# Shaping an antibody interface on a helical DUF5133 protein

A cysteine, set in a helix between a leucine and a valine, is the most distinctive residue of the site considered here. It belongs to the target, a DUF5133 domain-containing protein from Streptomycetaceae, and the binder is an antibody Fv. Every structure and every effect on binding described here is computed, not measured.

Target sequence: MLMAHPVVLKNLIAQYEALCVLHAEEGSETVRQRMDDVAYTLCVSTGTRDLDTALAAARQQLPGARPEDGSLLTA

Starting design: VH: QVQLVQSGAEVKKPGASVKVSCKAFGYTFTIHFMHWVRQAPGQGLEWVGWIYPSRGTTRYAQKFQGRVTMTRDTSISTAYMELSRLRSDDTAVYYCARDYGPFYRVLDSWGQGTMVTVSS VL: DIQMTQSPSSVSASVGDRVTIACQASQYIDNDLNWYQQRPGKAPQLLIYAADNLQSGVPSRFSGSGSGTDFTLTINSLQPEDFATYYCQQSYRPPYTFGGGTKLEIK

Predicted starting complex, target first:
């Protein structure tokens, strides 16, 4: 299976975003390492190679979701 | 290419409010923090705060707490900074800047700046 | 809040000179220090992040060093386009404070 269940993806996105905010508040290396772990899990759970692609893929799997968040990404 | 385009210069009287916009192009707006930094004429850079657009979560420098509000509209990839109860020492160029993130807190792309002039 | 002290506040130098700018944090910030260049009338531009990492497109004559509280920006073989003001910024914790700036003037 290349893609995890939508509930798992929703929880991973929520977890990642909470860690981003915590890191911006504290800057701790422990928080950074946890962000790495969740980013890796997002990539594995979506069958992607980088975080931006993983987040886009995960958000596409959520019920009723469409990317409305400025998805014009250029590499 | 990452690009941040800000609204035009504003002239305000003391006691008024100003709302500056910053439209983002060329990246996923929601997953990068947006910072606001100001620079009074002939002075250095001063950090105002950040917004995380996905959640709308904000952090402000204590000096601005209670007077600044940062918001965003994710449907048009635009961040806003509103500063209220303006005084003459709020005269500055206001920049938006993208945080590279997630692992480095670094401002790798800047808007062109918005001059806000507060004069009696 | 973490205070950032830059020195010198200004420096005059000739094309080809080596210039060193210091930045000191009032408390430990690991390597979470960024350097920006601001040319007159322009927005700041990122030069160096995480103390010693050169941003893409920045000439190799720029380098950064330091960790903890003491940091240095070095410009080897100064060029006319390097006339600008340079700012350090700590990114360890908010508020993400800047140094007071160093104005580099070409003789």
């Amino acid at each position: 299976m290349l893609m995890a269940h939508p509930v798992v993806l929703k929880n991973l996105i929520a977890q990642y975003e909470a860690l981003c905010v915590l890191h911006a508040e504290e800057g701790s290396e422990t928080v950074r390492q946890r962000m790495d772990d969740v980013a890796y899990t997002l990539c594995v759970s979506t069958g992607t190679r980088d975080l931006d692609t993983a987040l886009a893929a995960a958000r596409q799997q959520l019920p009723g979701a469409r990317p409305e968040d400025g998805s014009l990404l250029t590499a | 290419q990452v690009q941040l385009v800000q609204s035009g210069a504003e002239v305000k009287k003391p006691g008024a409010s100003v709302k500056v916009s910053c439209k983002a192009f060329g990246y996923t707006f929601t997953i990068h923090f947006m910072h606001w930094v100001r620079q009074a004429p002939g002075q250095g850079l001063e950090w105002v705060g950040w917004i995380y657009p996905s959640r709308g979560t904000t952090r402000y420098a204590q000096k601005f707490q209670g007077r600044v509000t940062m918001t965003r509209d994710t449907s048009i990839s635009t961040a806003y900074m509103e500063l209220s109860r303006l005084r003459s020492d709020d005269t500055a160029v206001y920049y938006c800047a993208r945080d590279y993130g997630p692992f480095y807190r670094v401002l790798d792309s800047w808007g062109q700046g918005t001059m806000v002039t507060v004069s009696s | 809040d973490i205070q950032m002290t830059q020195s010198p506040s200004s420096v005059s130098a000739s094309v080809g000179d080596r210039v060193t700018i210091a930045c000191q944090a009032s408390q430990y910030i690991d390597n979470d220090l960024n350097w920006y260049q601001q040319r007159p009338g322009k927005a700041p531009q990122l030069l160096i992040y995480a103390a010693d990492n050169l941003q893409s497109g920045v000439p190799s004559r720029f380098s950064g060093s330091g960790s903890g509280t003491d940091f240095t920006l070095t410009i080897n073989s100064l060029q006319p386009e390097d006339f600008a003001t340079y700012y350090c910024q700590q990114s360890y914790r908010p508020p993400y404070t800047f140094g007071g700036g160093t104005k580099l003037e070409i003789k």

Binder residues carry H: for the heavy chain or L: for the light chain, and target residues have no prefix. Numbering is sequential along each chain. Each design is made from the best one so far, called the parent.

## The heavy-chain loops

Design 1 combines H:R55K in CDR-H2 with H:P102F and H:R105L in CDR-H3. The starting design has no reliable placement on the target, so the old residues have no assignable contacts. The predicted effect is negative. The variant's placement is also uncertain, and contacts cannot explain the result.

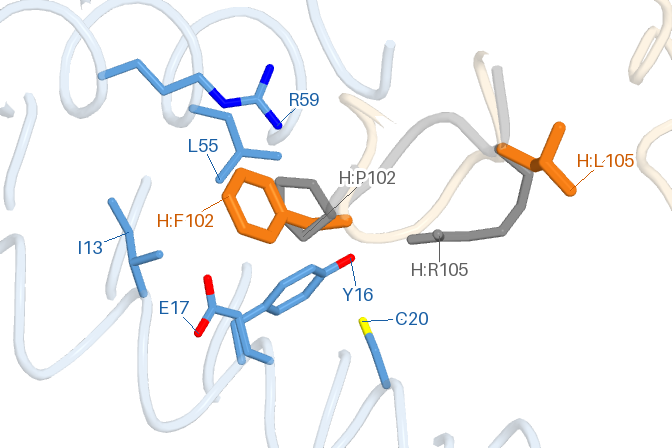
H:P102F and H:R105L near Y16, E17, C20 and L55, with the old binder laid onto the new pose, old side chains gray, new ones orange and target residues blue. Only one of the repeated predictions is pictured each time, with dashes for its possible hydrogen bonds; the description keeps to bonds found in a majority of the models.

Design 2 adds a hydroxyl in CDR-H1 with H:F33Y and trims CDR-H2 with H:S54G and H:R55T. It is disfavored by the calculation, again without a dependable structure to interpret.

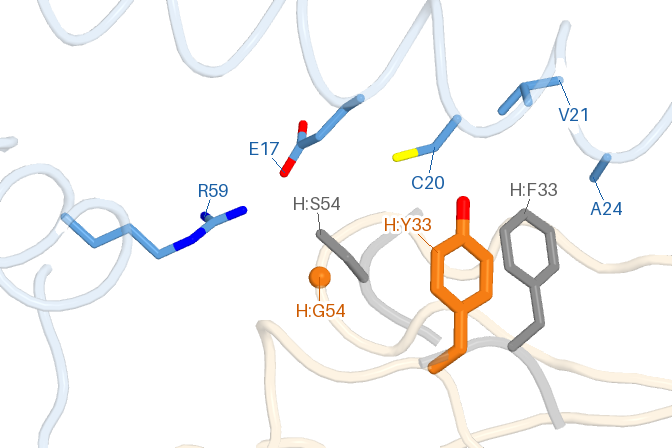
H:F33Y and H:S54G with target residues E17, C20, V21 and A24.

Design 3 puts aromatic rings into CDR-H2 and CDR-H3 through H:R55H and H:P102Y. Computed binding goes down, and the binding mode remains undefined.

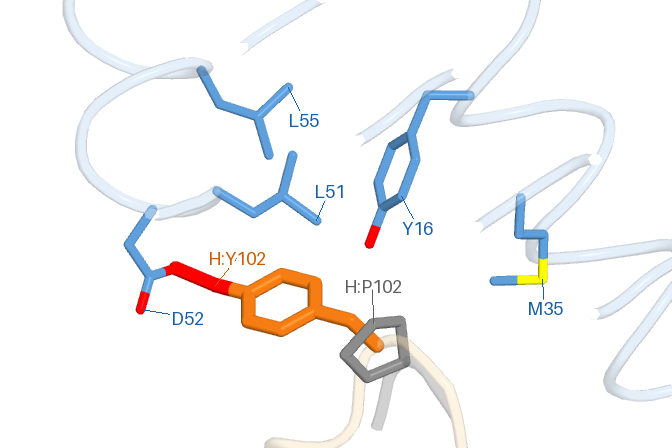
H:P102Y with target residues Y16, M35, L51, D52 and L55.

Design 4 enlarges the same loops with H:S54Y and H:P102F. The pair is predicted to be damaging and yields no clear pose. Proline restricts the backbone, so replacing H:P102 may loosen CDR-H3, but none of these designs changes it alone. The starting design remains the parent.

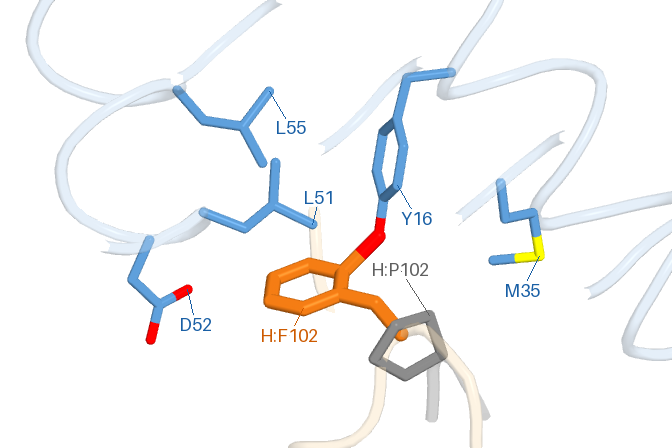
H:P102F with target residues Y16, M35, L51, D52 and L55.

## CDR-H1 and CDR-L3

Design 5 introduces H:T28W and H:T30F in CDR-H1 and L:Y92K in CDR-L3, all at positions with no defined contacts so far. It is strongly favored by the calculation and becomes the parent.

The Fv now takes a definite position. H:W28 lies against L55, A56, R59, D69 and L72, and H:F30 against R59. L:K92 hydrogen-bonds to the backbone of G27 through both its own backbone and its side chain. The rings plausibly cover helical surface that threonine cannot reach, while the lysine secures a target loop. Because the mutations arrive together, none can claim the credit.

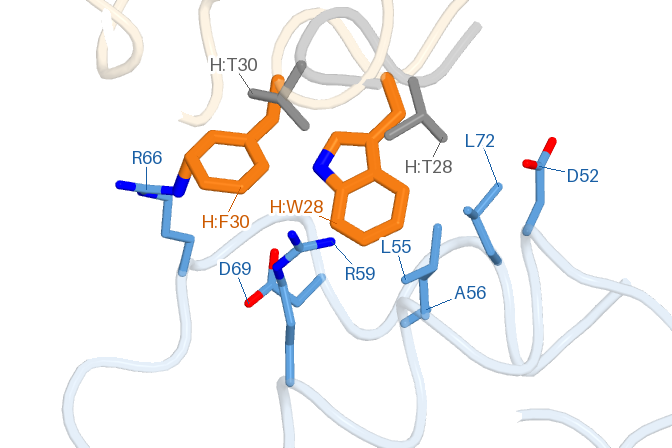
H:T28W and H:T30F with target residues L55, A56, R59, D69 and L72.

## The surface around C20

Design 6 makes the single mutation H:Y52R in CDR-H2, where the tyrosine rests on E17, C20 and V21. The modelled interface deteriorates sharply, and the Fv loses its defined placement. Arginine might seem a natural partner for E17, but C20 and V21 form a nonpolar patch that probably suits a ring better than a flexible, charged chain.

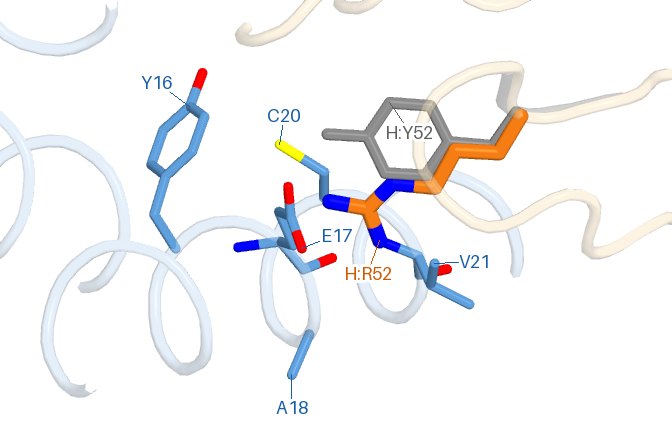
H:Y52R, laid onto the parent's pose, with target residues E17, C20 and V21.

Design 7 combines H:S54Y, H:F103W and L:P94L. In the parent, H:S54 hydrogen-bonds to E17 and L:P94 touches A24 and E25, while H:F103 packs against R32, M35 and D36 and makes a backbone hydrogen bond to R32. The predicted effect is strongly negative, and no reliable pose remains. Every replacement is larger, so crowding is possible, though its location is unknown.

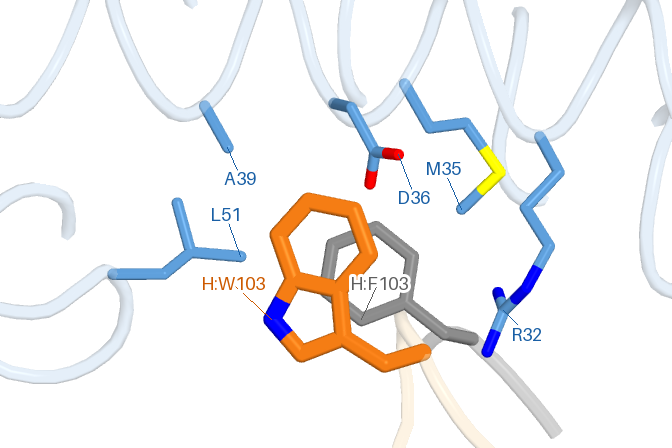
H:F103W with target residues R32, M35, D36, A39 and L51.

Design 8 pairs H:Y52H, at the contact with E17, C20 and V21, with H:Y104F, where the tyrosine only grazes R32. Computed binding falls steeply, and the new contacts cannot be assigned. Together with design 6, this suggests that position H:52 needs a broad, largely nonpolar face, although the hydroxyl lost at H:104 may also matter.

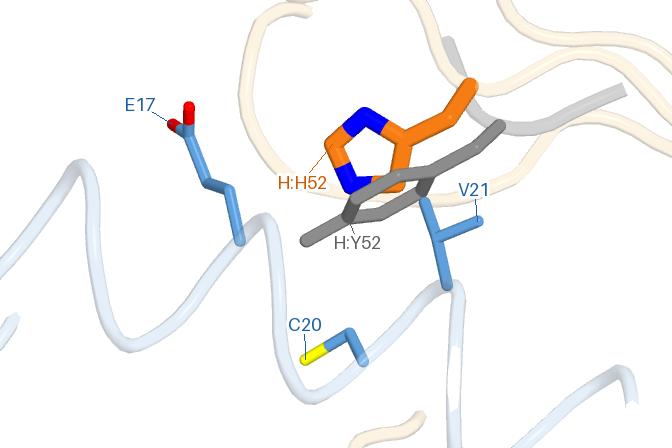
H:Y52H with target residues E17, C20 and V21.

Design 9 carries H:F33L, H:P102D and L:K92G. The phenylalanine covers C20, V21 and A24, the proline touches Y16, and the lysine bonds to G27. The calculation strongly disfavors this design and cannot place it with confidence. Reduced nonpolar coverage, a new charge near Y16 and a floppier CDR-L3 are all possible causes. Design 5 remains the parent.

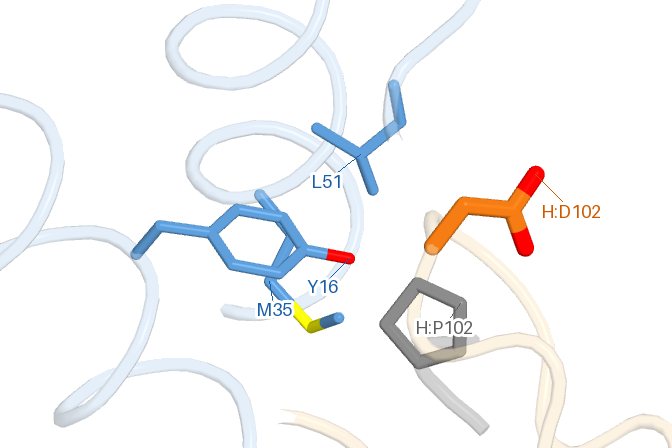
H:P102D with target residues Y16, M35 and L51.

## The helix bearing D52 and L55

Design 10 restores the original threonine with H:W28T and adds H:D99I in CDR-H3. The tryptophan contacts L55, A56, R59, D69 and L72, whereas the aspartate has no lasting contact with the target. The modelled interface improves, and both mutations pass into the new parent.

The pose shifts. H:T28 merely brushes D52, and H:I99 still has no steady partner, but H:F30 gains contact with L55, H:H32 hydrogen-bonds to D52, and H:S54 packs against E17. Lost are the packing of H:R59 on E25, the backbone bond from H:F103 to R32, and a salt bridge between L:D32 and R32. Despite its broad contact, the tryptophan is dispensable in this combination. Its removal may let CDR-H1 settle nearer D52, or the isoleucine may reshape CDR-H3 from within.

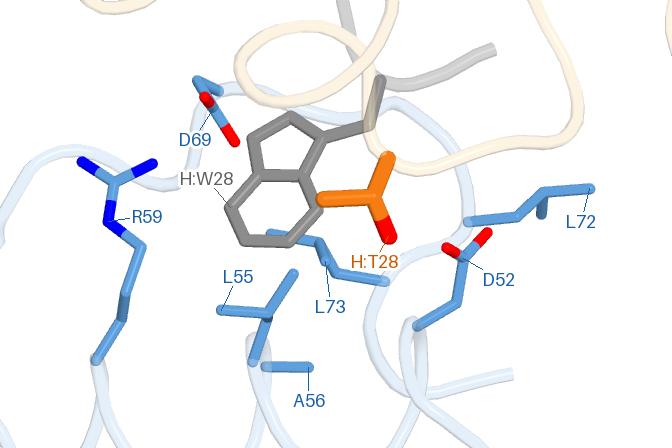
H:W28T with target residues D52, L55, A56, R59, D69 and L72.

Design 11 changes only H:I31T, where the isoleucine lies against L55. The mutation is predicted to be advantageous and is carried forward.

H:T31 keeps the L55 contact and adds a hydrogen bond to D52. Threonine is branched like isoleucine but offers a hydroxyl beside its methyl group, which probably suits this boundary between a carboxylate and a leucine. Elsewhere, L:R93 gains packing against E26, and H:R55 lets go of A18 and the backbone of A14. Here the gain traces to a single mutation.

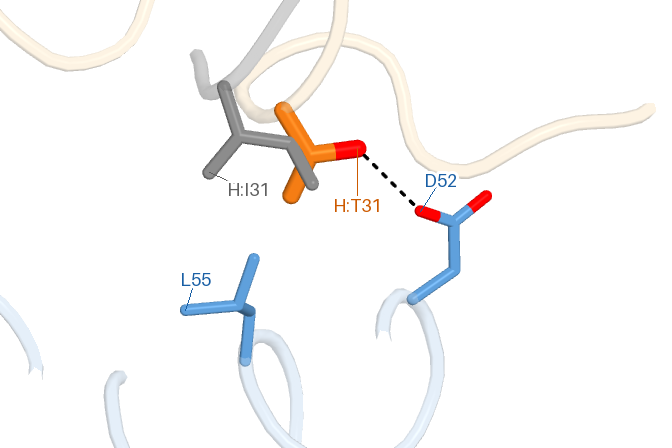
H:I31T with target residues D52 and L55.

## The helix end at H23 and the acidic loop

Design 12 combines H:R105G, L:K92T and L:R93F. H:R105 lies against H23 and hydrogen-bonds to it. Both light-chain residues form salt bridges with E26, and L:K92 also holds the G27 backbone. The set is predicted to be severely damaging, leaving no trustworthy pose. Stripping positive charge from beside E25 and E26 is a likely cause, though the individual contributions are unresolved.

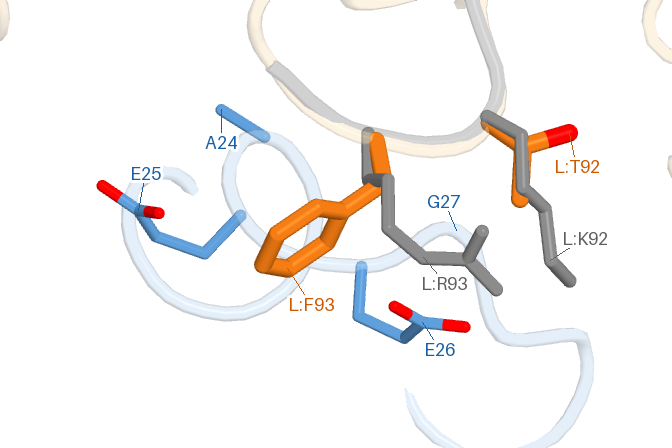
L:K92T and L:R93F, laid onto the parent's pose, with target residues A24, E25, E26 and G27.

Design 13 introduces H:F103H and L:K92H. The phenylalanine sits on R32, M35 and D36, with its backbone now bonded to H23, and the lysine engages E26 and G27. Computed binding goes down.

H:H103 gains a hydrogen bond to D36 but loses M35 and the bond to H23, while H:R105 picks up the H23 backbone. L:H92 keeps the backbone-to-backbone bond with G27 but loses the side-chain bond and the E26 salt bridge. The new polar contacts apparently do not repay the lost nonpolar packing and charge pairing.

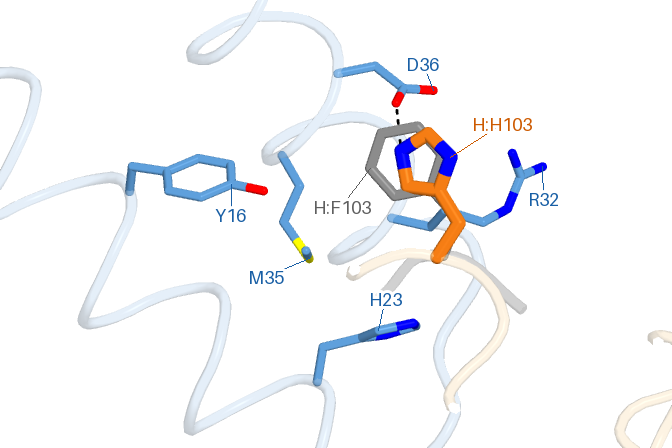
H:F103H with target residues H23, R32, M35 and D36.

Design 14 makes H:F33E, at the ring covering C20, V21 and A24, and H:R59N, at the arginine paired with E25. It is heavily disfavored by the calculation, and the binding mode becomes uncertain. A carboxylate probably fits the nonpolar patch poorly, and neutral asparagine cannot replace a salt bridge. Both changes also make the binder more negative opposite an acidic surface.

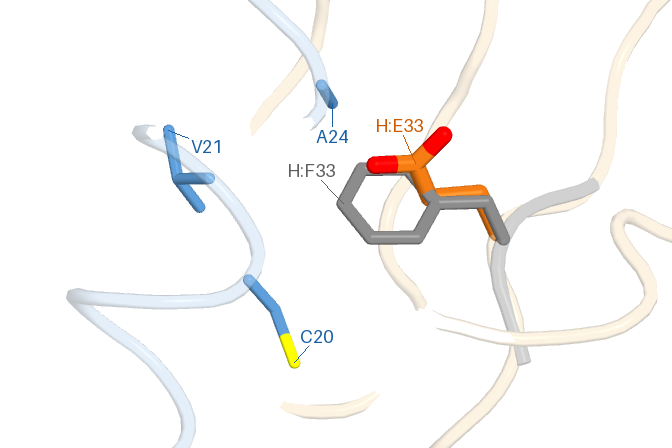
H:F33E, laid onto the parent's pose, with target residues C20, V21 and A24.

Design 15 combines H:R59F, H:R105Y and L:D32M. The arginines engage E25 and H23 respectively, while the aspartate only skims G27. The modelled interface deteriorates greatly.

H:Y105 keeps the H23 contacts and adds packing and a hydrogen bond at A24. However, H:F59 scarcely reaches E25, and L:M32 finds no stable partner. The pose shifts, bringing H:R55 onto A18 and L:P94 onto A24, while H:T28 loses its packing on D52, H:T31 its bond to D52, and H:F30 its contact with L55. The local gains seem to be outweighed by the lost salt bridge and the disturbance to CDR-H1.

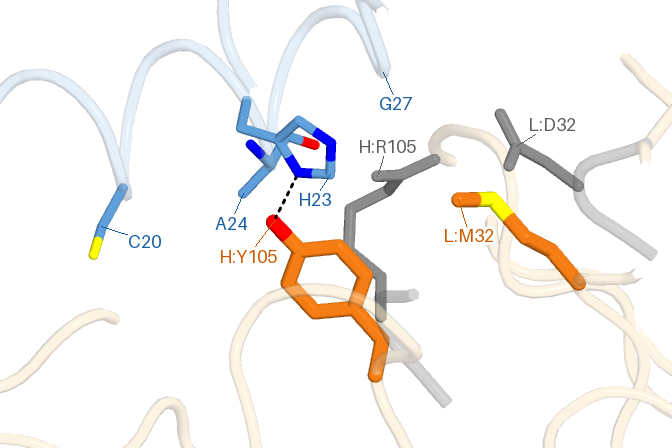
H:R105Y and L:D32M with target residues C20, H23, A24 and G27.

## The flanks of the site

Design 16 pairs the reversion H:F30T with L:R93K. The phenylalanine spans L55, A56 and R59, and the arginine both packs against E26 and forms a salt bridge with it. The predicted effect is negative.

H:T30 makes only glancing contact with R59, and L:K93 touches E26 without the salt bridge. Neighbors also change: H:T28 loses its packing on D52, H:H32 its bond to D52, and L:K92 its salt bridge to E26. The ring and the arginine may each help position their loops, but this design cannot separate their effects.

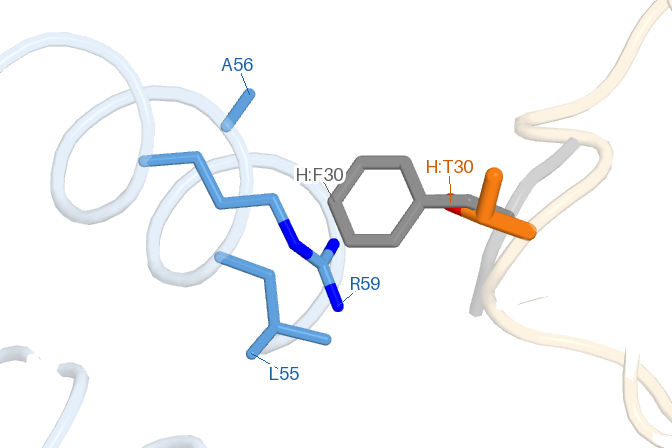
H:F30T with target residues L55, A56 and R59.

## The whole interface

Design 11 is the best overall and is strongly favored by the calculation over the start. It carries H:T30F, H:I31T, H:D99I and L:Y92K, and its interface is predicted with moderate confidence.

Final design: VH: QVQLVQSGAEVKKPGASVKVSCKAFGYTFFTHFMHWVRQAPGQGLEWVGWIYPSRGTTRYAQKFQGRVTMTRDTSISTAYMELSRLRSDDTAVYYCARIYGPFYRVLDSWGQGTMVTVSS VL: DIQMTQSPSSVSASVGDRVTIACQASQYIDNDLNWYQQRPGKAPQLLIYAADNLQSGVPSRFSGSGSGTDFTLTINSLQPEDFATYYCQQSKRPPYTFGGGTKLEIK

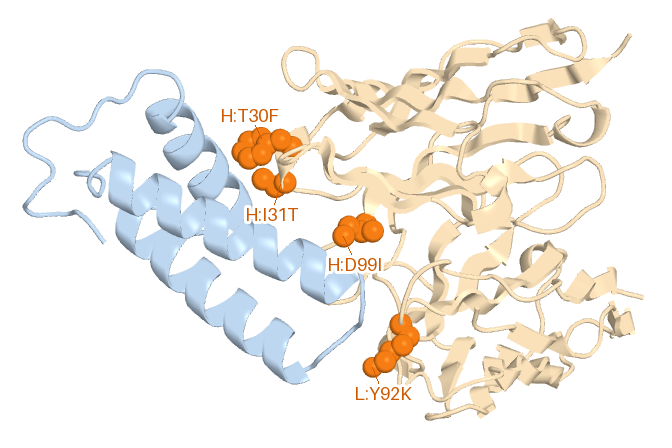
The final complex, with the target pale blue, the binder pale orange and side chains that differ from the start as orange spheres.

The predictions favor a binder with an aromatic center: H:F33 and H:Y52 over C20 and V21, with H:P102 and H:F103 against M35. On the helix bearing D52, they favor phenylalanine at H:30 across L55, A56 and R59, alongside hydrogen-bond donors for D52 at H:31 and H:32. Threonine at H:31 has the most direct support, and a small residue suffices at H:28 when accompanied by H:I99. Around the acidic loop they favor long, basic side chains, with H:R59 facing E25, L:K92 and L:R93 facing E26, and H:R105 on H23.

The predictions argue against placing charge on the C20 and V21 patch, removing positive charge near E25 and E26, replacing H:P102, or enlarging H:S54, H:F103 and L:P94 together. Apart from H:Y52R, these warnings rest on combined mutations, so they apply more firmly to each combination than to any one position.